# Fitting a minibinder to a bacterial RNA ligase family protein

The starting design is a 66-residue minibinder whose three helices and adjoining loops lie against a 2'-5' RNA ligase family protein from Galactobacter.

Target: MRIVRPVVAGQDRVGIVVPIPEPEAGRLGALRARLGDEFAMVPPHVTLVTGVPVTDWNAVVDHVAAVAAAADPFTIQFEGTDTFRPITPVVFCKVVAGGDRCTSLHAALQAGPLALPSAYPYVPHVTLAQGLDDAVLDQVQEAQSQDRWTLQADRISLFGDVGDNDWKLRATFPLGVS

Starting design: MKRRRGYSKEQIRRMLEASKKGMKPEFRKELEELEEEYKEIEKSPDYERYVNRFLNELFRLLGNPF

This is the structural model for those sequences.
């Protein structure tokens, strides 16, 4: 019996996000740091695509550029918190507006060279805490329950991982610009 | 990989159990295969090496839970 599914040697993985600018990036980053979150390799963000294997980086870049060019900038509104428990031990900033646009971007991006079936539906969010004891996750969820802020989504960023979860920024694409 | 090493064995078992209840039926066999591999990884002296590969595959299957 295999210990893990076959690993494709040298296979990179793609991550695509809406980056969060200052001052919210600093505020959210500081919260994550106080919680000792090992997740610090990527700054706070809204994930659009994560962990999809790549075989042709040029095809991926062309695909992402085309999707970005065809999408207008938009605003994402966050109010309070929610959790993915019991599926995953995650507490996150809850999207209350702009989620449909995130879902449309996700669907357009996770197609073609990045097509990958998922066992669960896409839910846009910003992770605040993950992998901590339930009591700590409950405290975070309550402590941030009155938080309200907006994100102007006017660009998306493409990251690459060479299999060690060492994510490196490769490119950023403005939305709606040819 | 540092992000994946933050999950305890208990948390991983909980994720596997909860995922069985909520996932689309066509993915159940793939999840069961991952669960069987985790049982071997869980007791391996090389746990830290294998658990990160396992977590990457689990999160690929679950899509975007985070």
């Amino acid at each position: 019996m295999r210990i893990v599914r076959p690993v494709v040697a040298g296979q990179d993985r793609v991550g695509i996000v809406v980056p969060i600018p200052e001052p919210e990036a600093g505020r959210l980053g500081a919260l994550r740091a106080r919680l000792g979150d090992e997740f610090a390799m990527v700054p706070p963000h809204v994930t659009l695509v994560t962990g999809v294997p790549v075989t042709d980086w040029n095809a991926v870049v062309d695909h992402v550029a085309a999707v970005a060019a065809a999408a207008d900038p938009f605003t994402i509104q966050f109010e309070g918190t929610d959790t993915f428990r019991p599926i995953t031990p995650v507490v996150f900033c809850k999207v209350v507006a702009g989620g449909d646009r995130c879902t449309s971007l996700h669907a357009a991006l996770q197609a073609g060279p990045l097509a990958l079936p998922s066992a669960y539906p896409y839910v846009p969010h910003v992770t605040l805490a993950q992998g901590l004891d339930d009591a700590v996750l409950d405290q975070v969820q309550e402590a941030q329950s009155q938080d309200r802020w907006t994100l102007q989504a006017d660009r998306i960023s493409l990251f690459g991982d060479v299999g060690d979860n060492d994510w490196k920024l490769r490119a950023t694409f403005p939305l709606g610009v040819s | 990989m540092k992000r994946r090493r933050g999950y305890s064995k208990e948390q991983i078992r909980r994720m596997l159990e909860a995922s069985k209840k909520g996932m689309k039926p066509e993915f159940r066999k793939e999840l069961e295969e991952l669960e069987e591999e985790y049982k071997e990884i869980e007791k391996s002296p090389d746990y830290e090496r294998y658990v990160n590969r396992f977590l990457n595959e689990l999160f690929r299957l679950l899509g975007n839970p985070f």

Every structure and outcome here reflects a prediction model's judgment, not an experiment.

The binder's first helix covers target residues Pro86 to Pro89. The following loop and the start of its second helix meet the target's Pro117 to Tyr120, which the third helix also reaches before ending in a short tail. Below, substituted residues always belong to the binder, and the residues they touch to the target.

## The middle loop, neighboring helices and tail

What happens with Phe27Gln, Glu36Asp and Leu62Phe, given that Phe27 covers Pro117 to Ala119, Glu36 grazes Met1 and Leu62 rests on Tyr120? The variant is predicted to be very harmful. The model finds no reliable placement for it, so contacts cannot single out a cause.

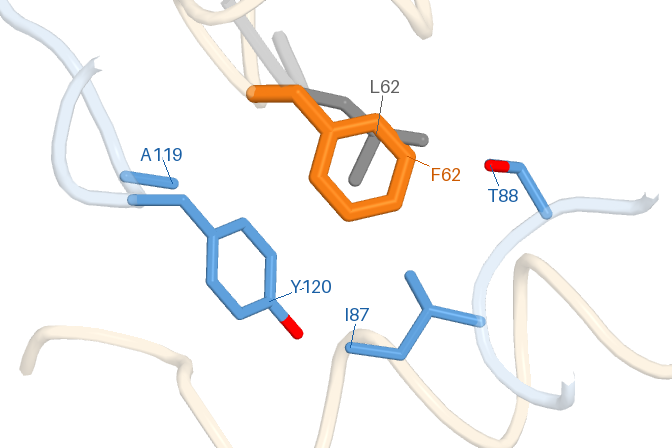
Leu62Phe near target Ala119 and Tyr120, with the old side chain gray, the new one orange and target residues blue. The close-ups each come from a single predicted structure, whose polar contacts are dashed; a bond that most other predictions lack is treated as absent in the text.

Binder Leu61 shares a backbone hydrogen bond with Ala119, Asn64 meets Thr47 and Tyr122, and Phe66 brushes Val90 and its surroundings. How do Leu61Tyr, Asn64Ala and Phe66Asn fare? They come out far behind in the prediction, again without a trustworthy pose to interpret.

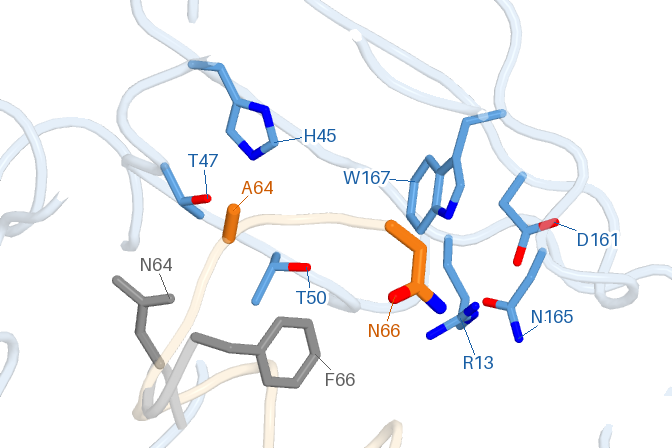
Phe66Asn and Asn64Ala, laid onto the earlier pose, near target His45 and Thr47.

What of Met23Ile, Leu34Glu and Glu36Tyr, where Met23 lies against Ala119 and Tyr120, Leu34 has no steady partner and Glu36 skims Met1? The result is a predicted loss. Ile23 adds Ile3 and Glu34 forms a salt bridge with Arg2, but the binder shifts and its Arg14 loses a salt bridge to target Asp134. The new contacts may not repay that disturbance.

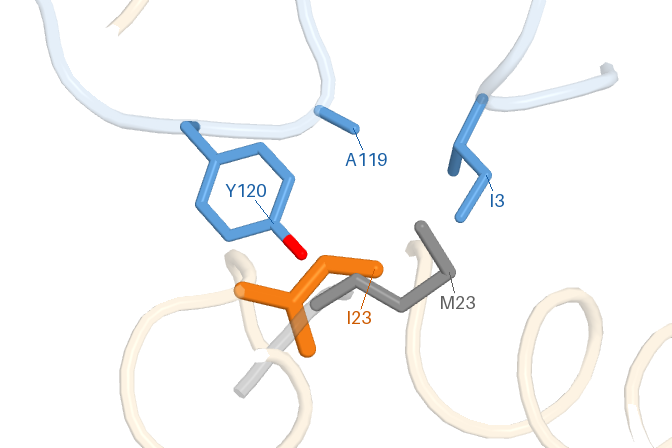
Met23Ile beside target Ile3, Ala119 and Tyr120.

Binder Gln11 hydrogen-bonds to the backbone of Gly131 and Leu132. What if Gln11Arg joins Phe27Trp and Phe66His, which replace the rings near Pro117 and Val90? This variant is less likely to bind, by the model. Arg11 pairs with Asp134, and His66 touches only lightly. Trp27 bonds to the Ser118 backbone while binder Lys24 loses that bond, suggesting that the larger ring competes with an existing interaction.

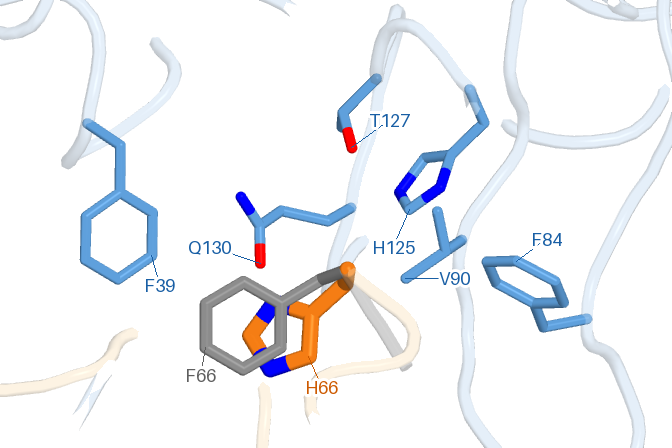
Phe66His near target Val90, His125 and Thr127.

Binder Arg5 and Glu35 make no lasting contact, and Pro65 just reaches Phe84 and His125. Do Arg5Lys, Glu35Ile and Pro65Leu matter? They are predicted to be helpful, and all are carried forward. Lys5 and Ile35 stay free, while Leu65 nestles among Phe84, Ile87, Thr88 and Tyr120, its backbone bonding to Thr88. Leucine plausibly suits this largely hydrophobic patch and, unlike proline, has a backbone NH to donate, although it is not tested alone.

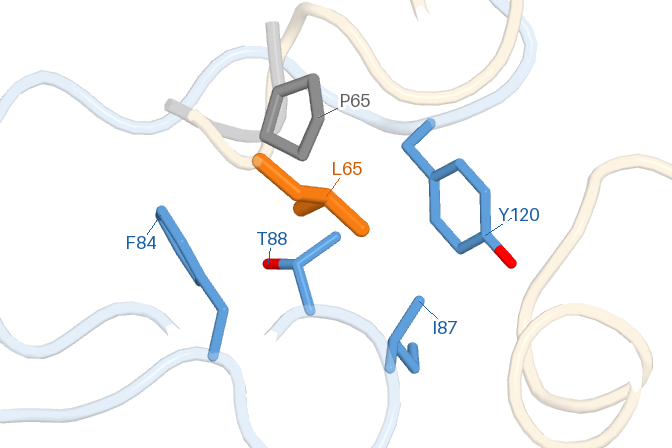
Pro65Leu among target Phe84, Ile87, Thr88 and Tyr120.

With Leu65 in that patch, Glu37 against target Arg5 and Gly63 grazing Thr50, what do Glu37Asp, Gly63His and Leu65Asp do? They fall behind the best design so far in the prediction. In a shifted pose, Asp37 pairs with Arg2, His63 bonds to Ser118 and Tyr120, and Asp65 bonds to His45, Thr47 and Thr127. Polar groups must shed water to make such bonds, which may leave them poor compensation for leucine's packing.

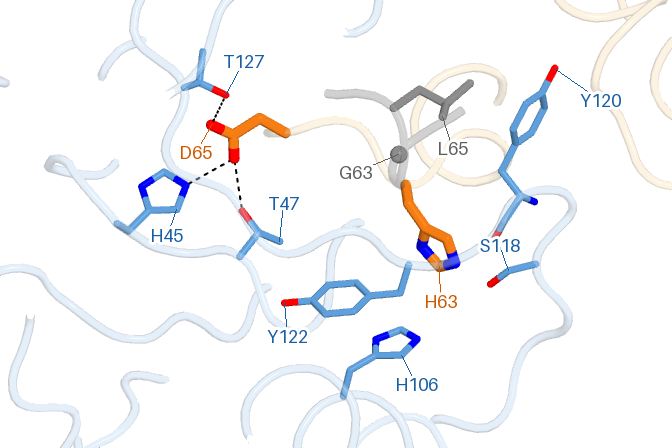
Leu65Asp and Gly63His near target His45, Thr47 and Ser118, with the old binder laid onto the new pose.

Binder Arg60 brushes Leu116, Asn64 bonds to the Tyr120 backbone, and Phe66 now sits on Thr88 and Val90. Where do Arg60Tyr, Asn64Pro and Phe66Tyr lead? They are predicted to be harmless but bring no advantage, and are not kept. Tyr60 reaches Val7, Arg13 and Gly51, and Tyr66 adds Gln130, while Pro64 gives up the hydrogen bond. Gains and losses may cancel.

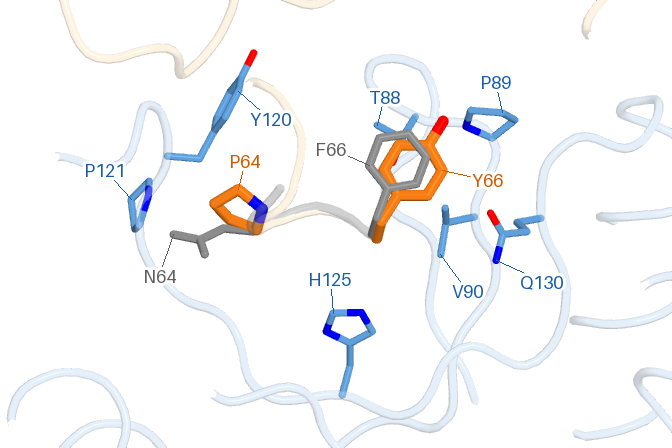
Phe66Tyr and Asn64Pro near target Val90, Tyr120 and Gln130.

How about Arg4Thr, Met23Phe and Glu36Leu, with Arg4 skimming Asn165, Met23 on Ala119 and Tyr120, and Glu36 on target Met1? The predicted loss is large. Leu36 lets go, but Thr4 bonds to Asn165 and Phe23 keeps methionine's partners, so the contacts do not explain the drop.

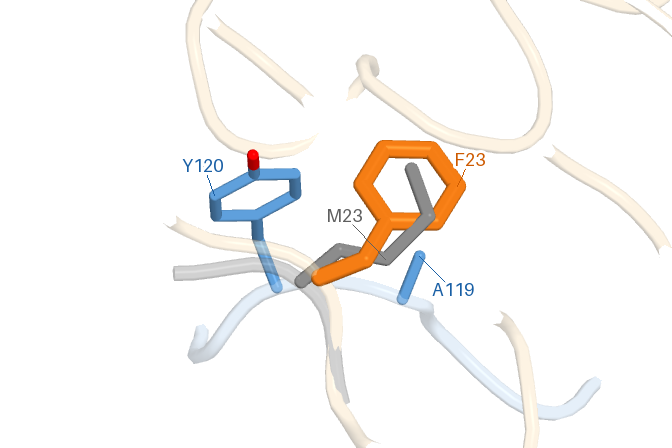
Met23Phe against target Ala119 and Tyr120.

Binder Phe27 still covers Pro117 to Ala119, Glu57 grazes Pro6 and Leu65 fills its patch. What follows from Phe27Ser, Glu57Lys and Leu65Val? By the model, binding becomes less likely. The pose moves, Ser27 retains only Ala119, Lys57 is unengaged, and Val65 no longer reaches Ile87. The smaller side chains probably leave hydrophobic surface uncovered.

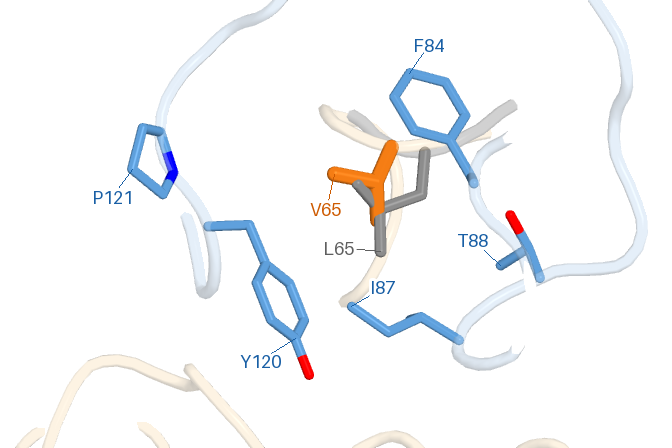
Leu65Val near target Phe84, Ile87 and Tyr120.

## The third helix and its surroundings

What comes of Arg60Glu, Leu61Tyr and Leu62Asn, when Arg60 lightly meets Leu116, Leu61 rests on Ala119, and Leu62 spans Thr88 and Tyr120? The prediction puts this variant far behind. The binder shifts, with Glu60 grazing Asn165, Tyr61 moving to Thr50 and Gly51, and Asn62 keeping only Tyr120. The leucines may help seat this helix.

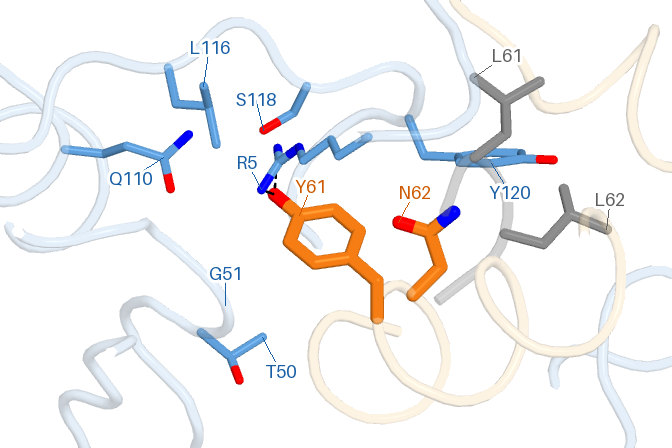
Leu61Tyr and Leu62Asn near target Thr50, Gly51 and Tyr120, with the old binder laid onto the new pose.

Suppose Phe27Ala, Gly63Lys and Leu65Phe replace the ring on Pro117, the glycine near Thr50 and the leucine on Phe84: what then? The combination is predicted to be harmful. Lys63 bonds to the Thr50 backbone and Phe65 preserves leucine's contacts, but Ala27 holds only Ala119. That lost packing, along with lost first-helix contacts, may be responsible.

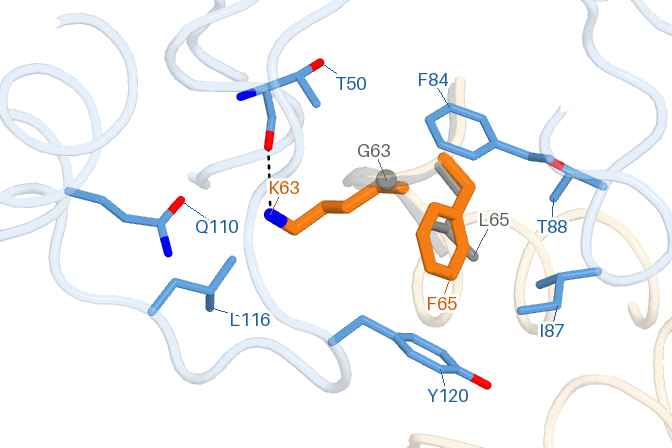
Leu65Phe and Gly63Lys near target Thr50, Phe84 and Tyr120.

Binder Ser19 bonds through its backbone to Tyr120, while Arg60 and Gly63 skim Leu116 and Thr50, respectively. How do Ser19Ala, Arg60Tyr and Gly63Ser compare? They give a predicted gain and become part of the best design so far. Ala19 and Ser63 preserve the old contacts, while Tyr60 lies against Arg13 and Gly51 and hydrogen-bonds to Asp161. An aromatic ring may suit the neighboring arginine, but the earlier Tyr60 variant only drew level, so credit belongs to the set.

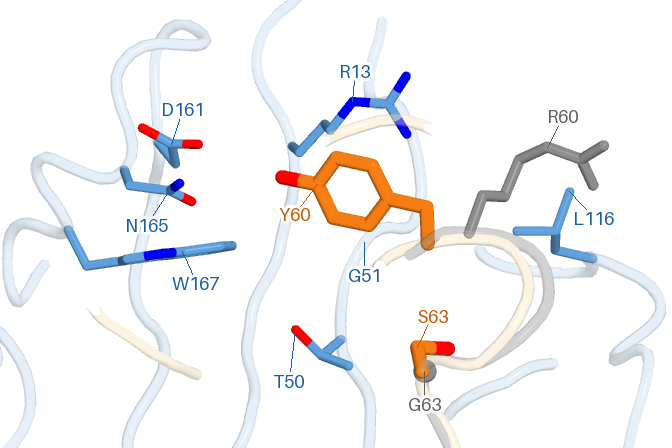
Arg60Tyr and Gly63Ser near target Arg13, Thr50 and Asp161.

On this background, what do Lys29Glu, Asn64Pro and Phe66Tyr bring, with Lys29 free, Asn64 bonded to Tyr120, and Phe66 on Thr88 and Val90? The prediction is about unchanged, and they are left out. Pro64 again trades its bond for packing on Tyr120 and Tyr66 adds Gln130, suggesting that the tail tolerates this pair.

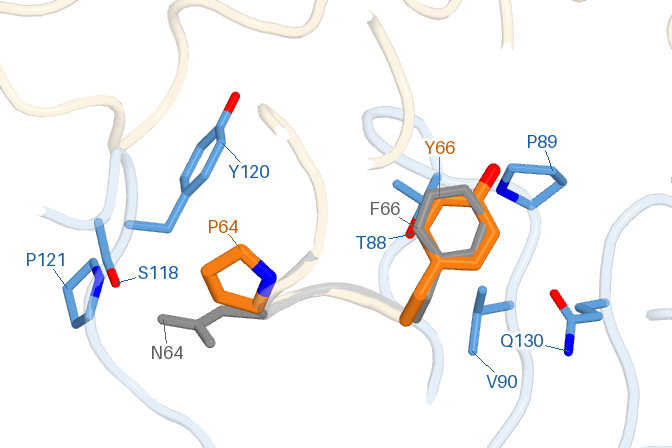
Phe66Tyr and Asn64Pro beside target Thr88, Tyr120 and Gln130.

Binder Tyr50 now has no steady partner, Arg53 brushes Val7 and Leu61 leans on Ala119. What is the effect of Tyr50Asn, Arg53Leu and Leu61Lys? The variant is much less likely to bind, by the model. Asn50 and Leu53 are unengaged, and Lys61 scarcely reaches Ala119 and Tyr120. Losing leucine's fit could explain this, as could disturbing the binder's own fold.

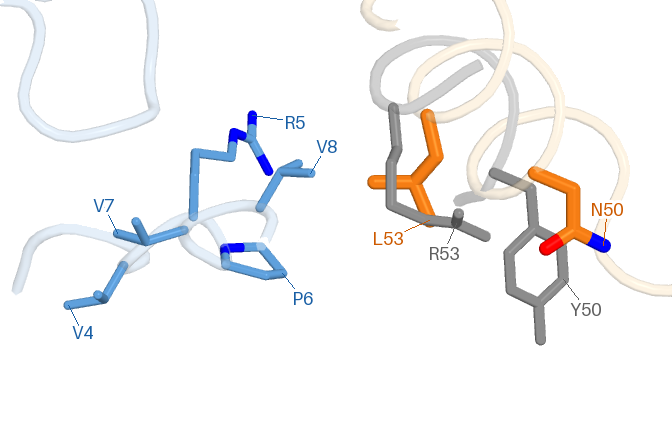
Arg53Leu and Tyr50Asn near target Val4 to Val8.

What about Arg3Ile, Arg53Asp and Tyr60Ile, where Arg3 lies on Phe39, Arg53 grazes Val7, and Tyr60 engages Arg13, Gly51 and Asp161? They come out about level in the prediction and are not retained. Ile3 and Asp53 make little or no contact, and Ile60 keeps only Arg13, so the Asp161 bond appears dispensable.

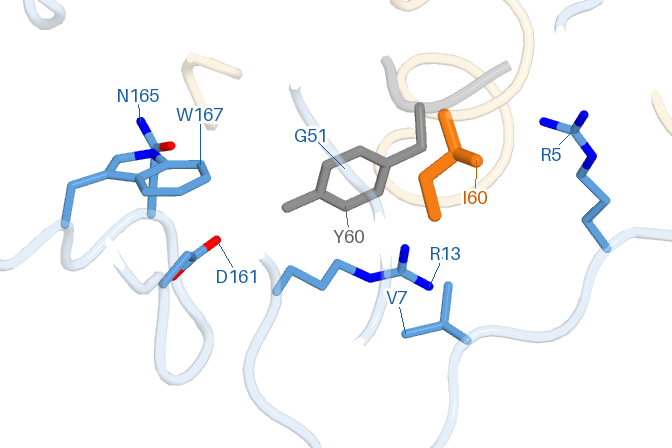
Tyr60Ile near target Arg13, Gly51 and Asp161.

## From the first helix to the second

Binder Arg14 pairs with Asp134, Lys21 rests on Pro86 and Ile87, and Phe27 covers Pro117 to Ala119. How do Arg14Ser, Lys21Trp and Phe27Thr turn out? They bring a large predicted loss. Ser14 and Trp21 have no steady partners, and Thr27 retains only Ala119. Weakening several footholds at once is the likely cause.

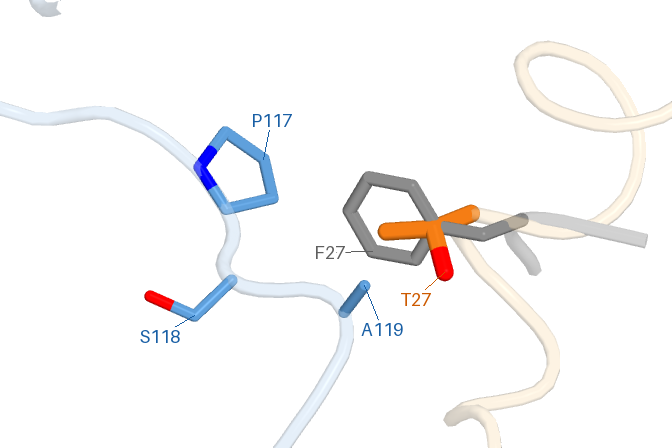
Phe27Thr beside target Pro117, Ser118 and Ala119.

## The whole interface

The best design overall carries Arg5Lys, Ser19Ala, Glu35Ile, Arg60Tyr, Gly63Ser and Pro65Leu. It comes out far ahead of the start in the prediction, with a confidently modelled interface.

Final design: MKRRKGYSKEQIRRMLEAAKKGMKPEFRKELEELIEEYKEIEKSPDYERYVNRFLNELFYLLSNLF

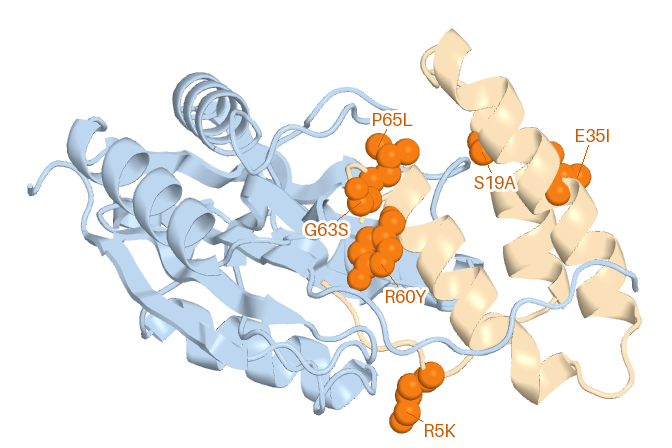
The final complex, with the target pale blue, the binder pale orange and side chains that differ from the start as orange spheres.

The predictions favor hydrophobic coverage of target Phe84 to Val90 and Pro117 to Tyr120. On the binder, that means leucine at 61, 62 and 65, methionine at 23, phenylalanine at 27, and phenylalanine or tyrosine at 66. Around this core, they favor keeping binder Arg14 opposite target Asp134 and accept tyrosine or isoleucine at 60 against target Arg13.

They disfavor variants that replace binder Met23, Phe27, Leu61 or Leu62, shrink or charge Leu65, or gain polar bonds while displacing the binder. Because the substitutions come in groups, each single-position preference remains an inference.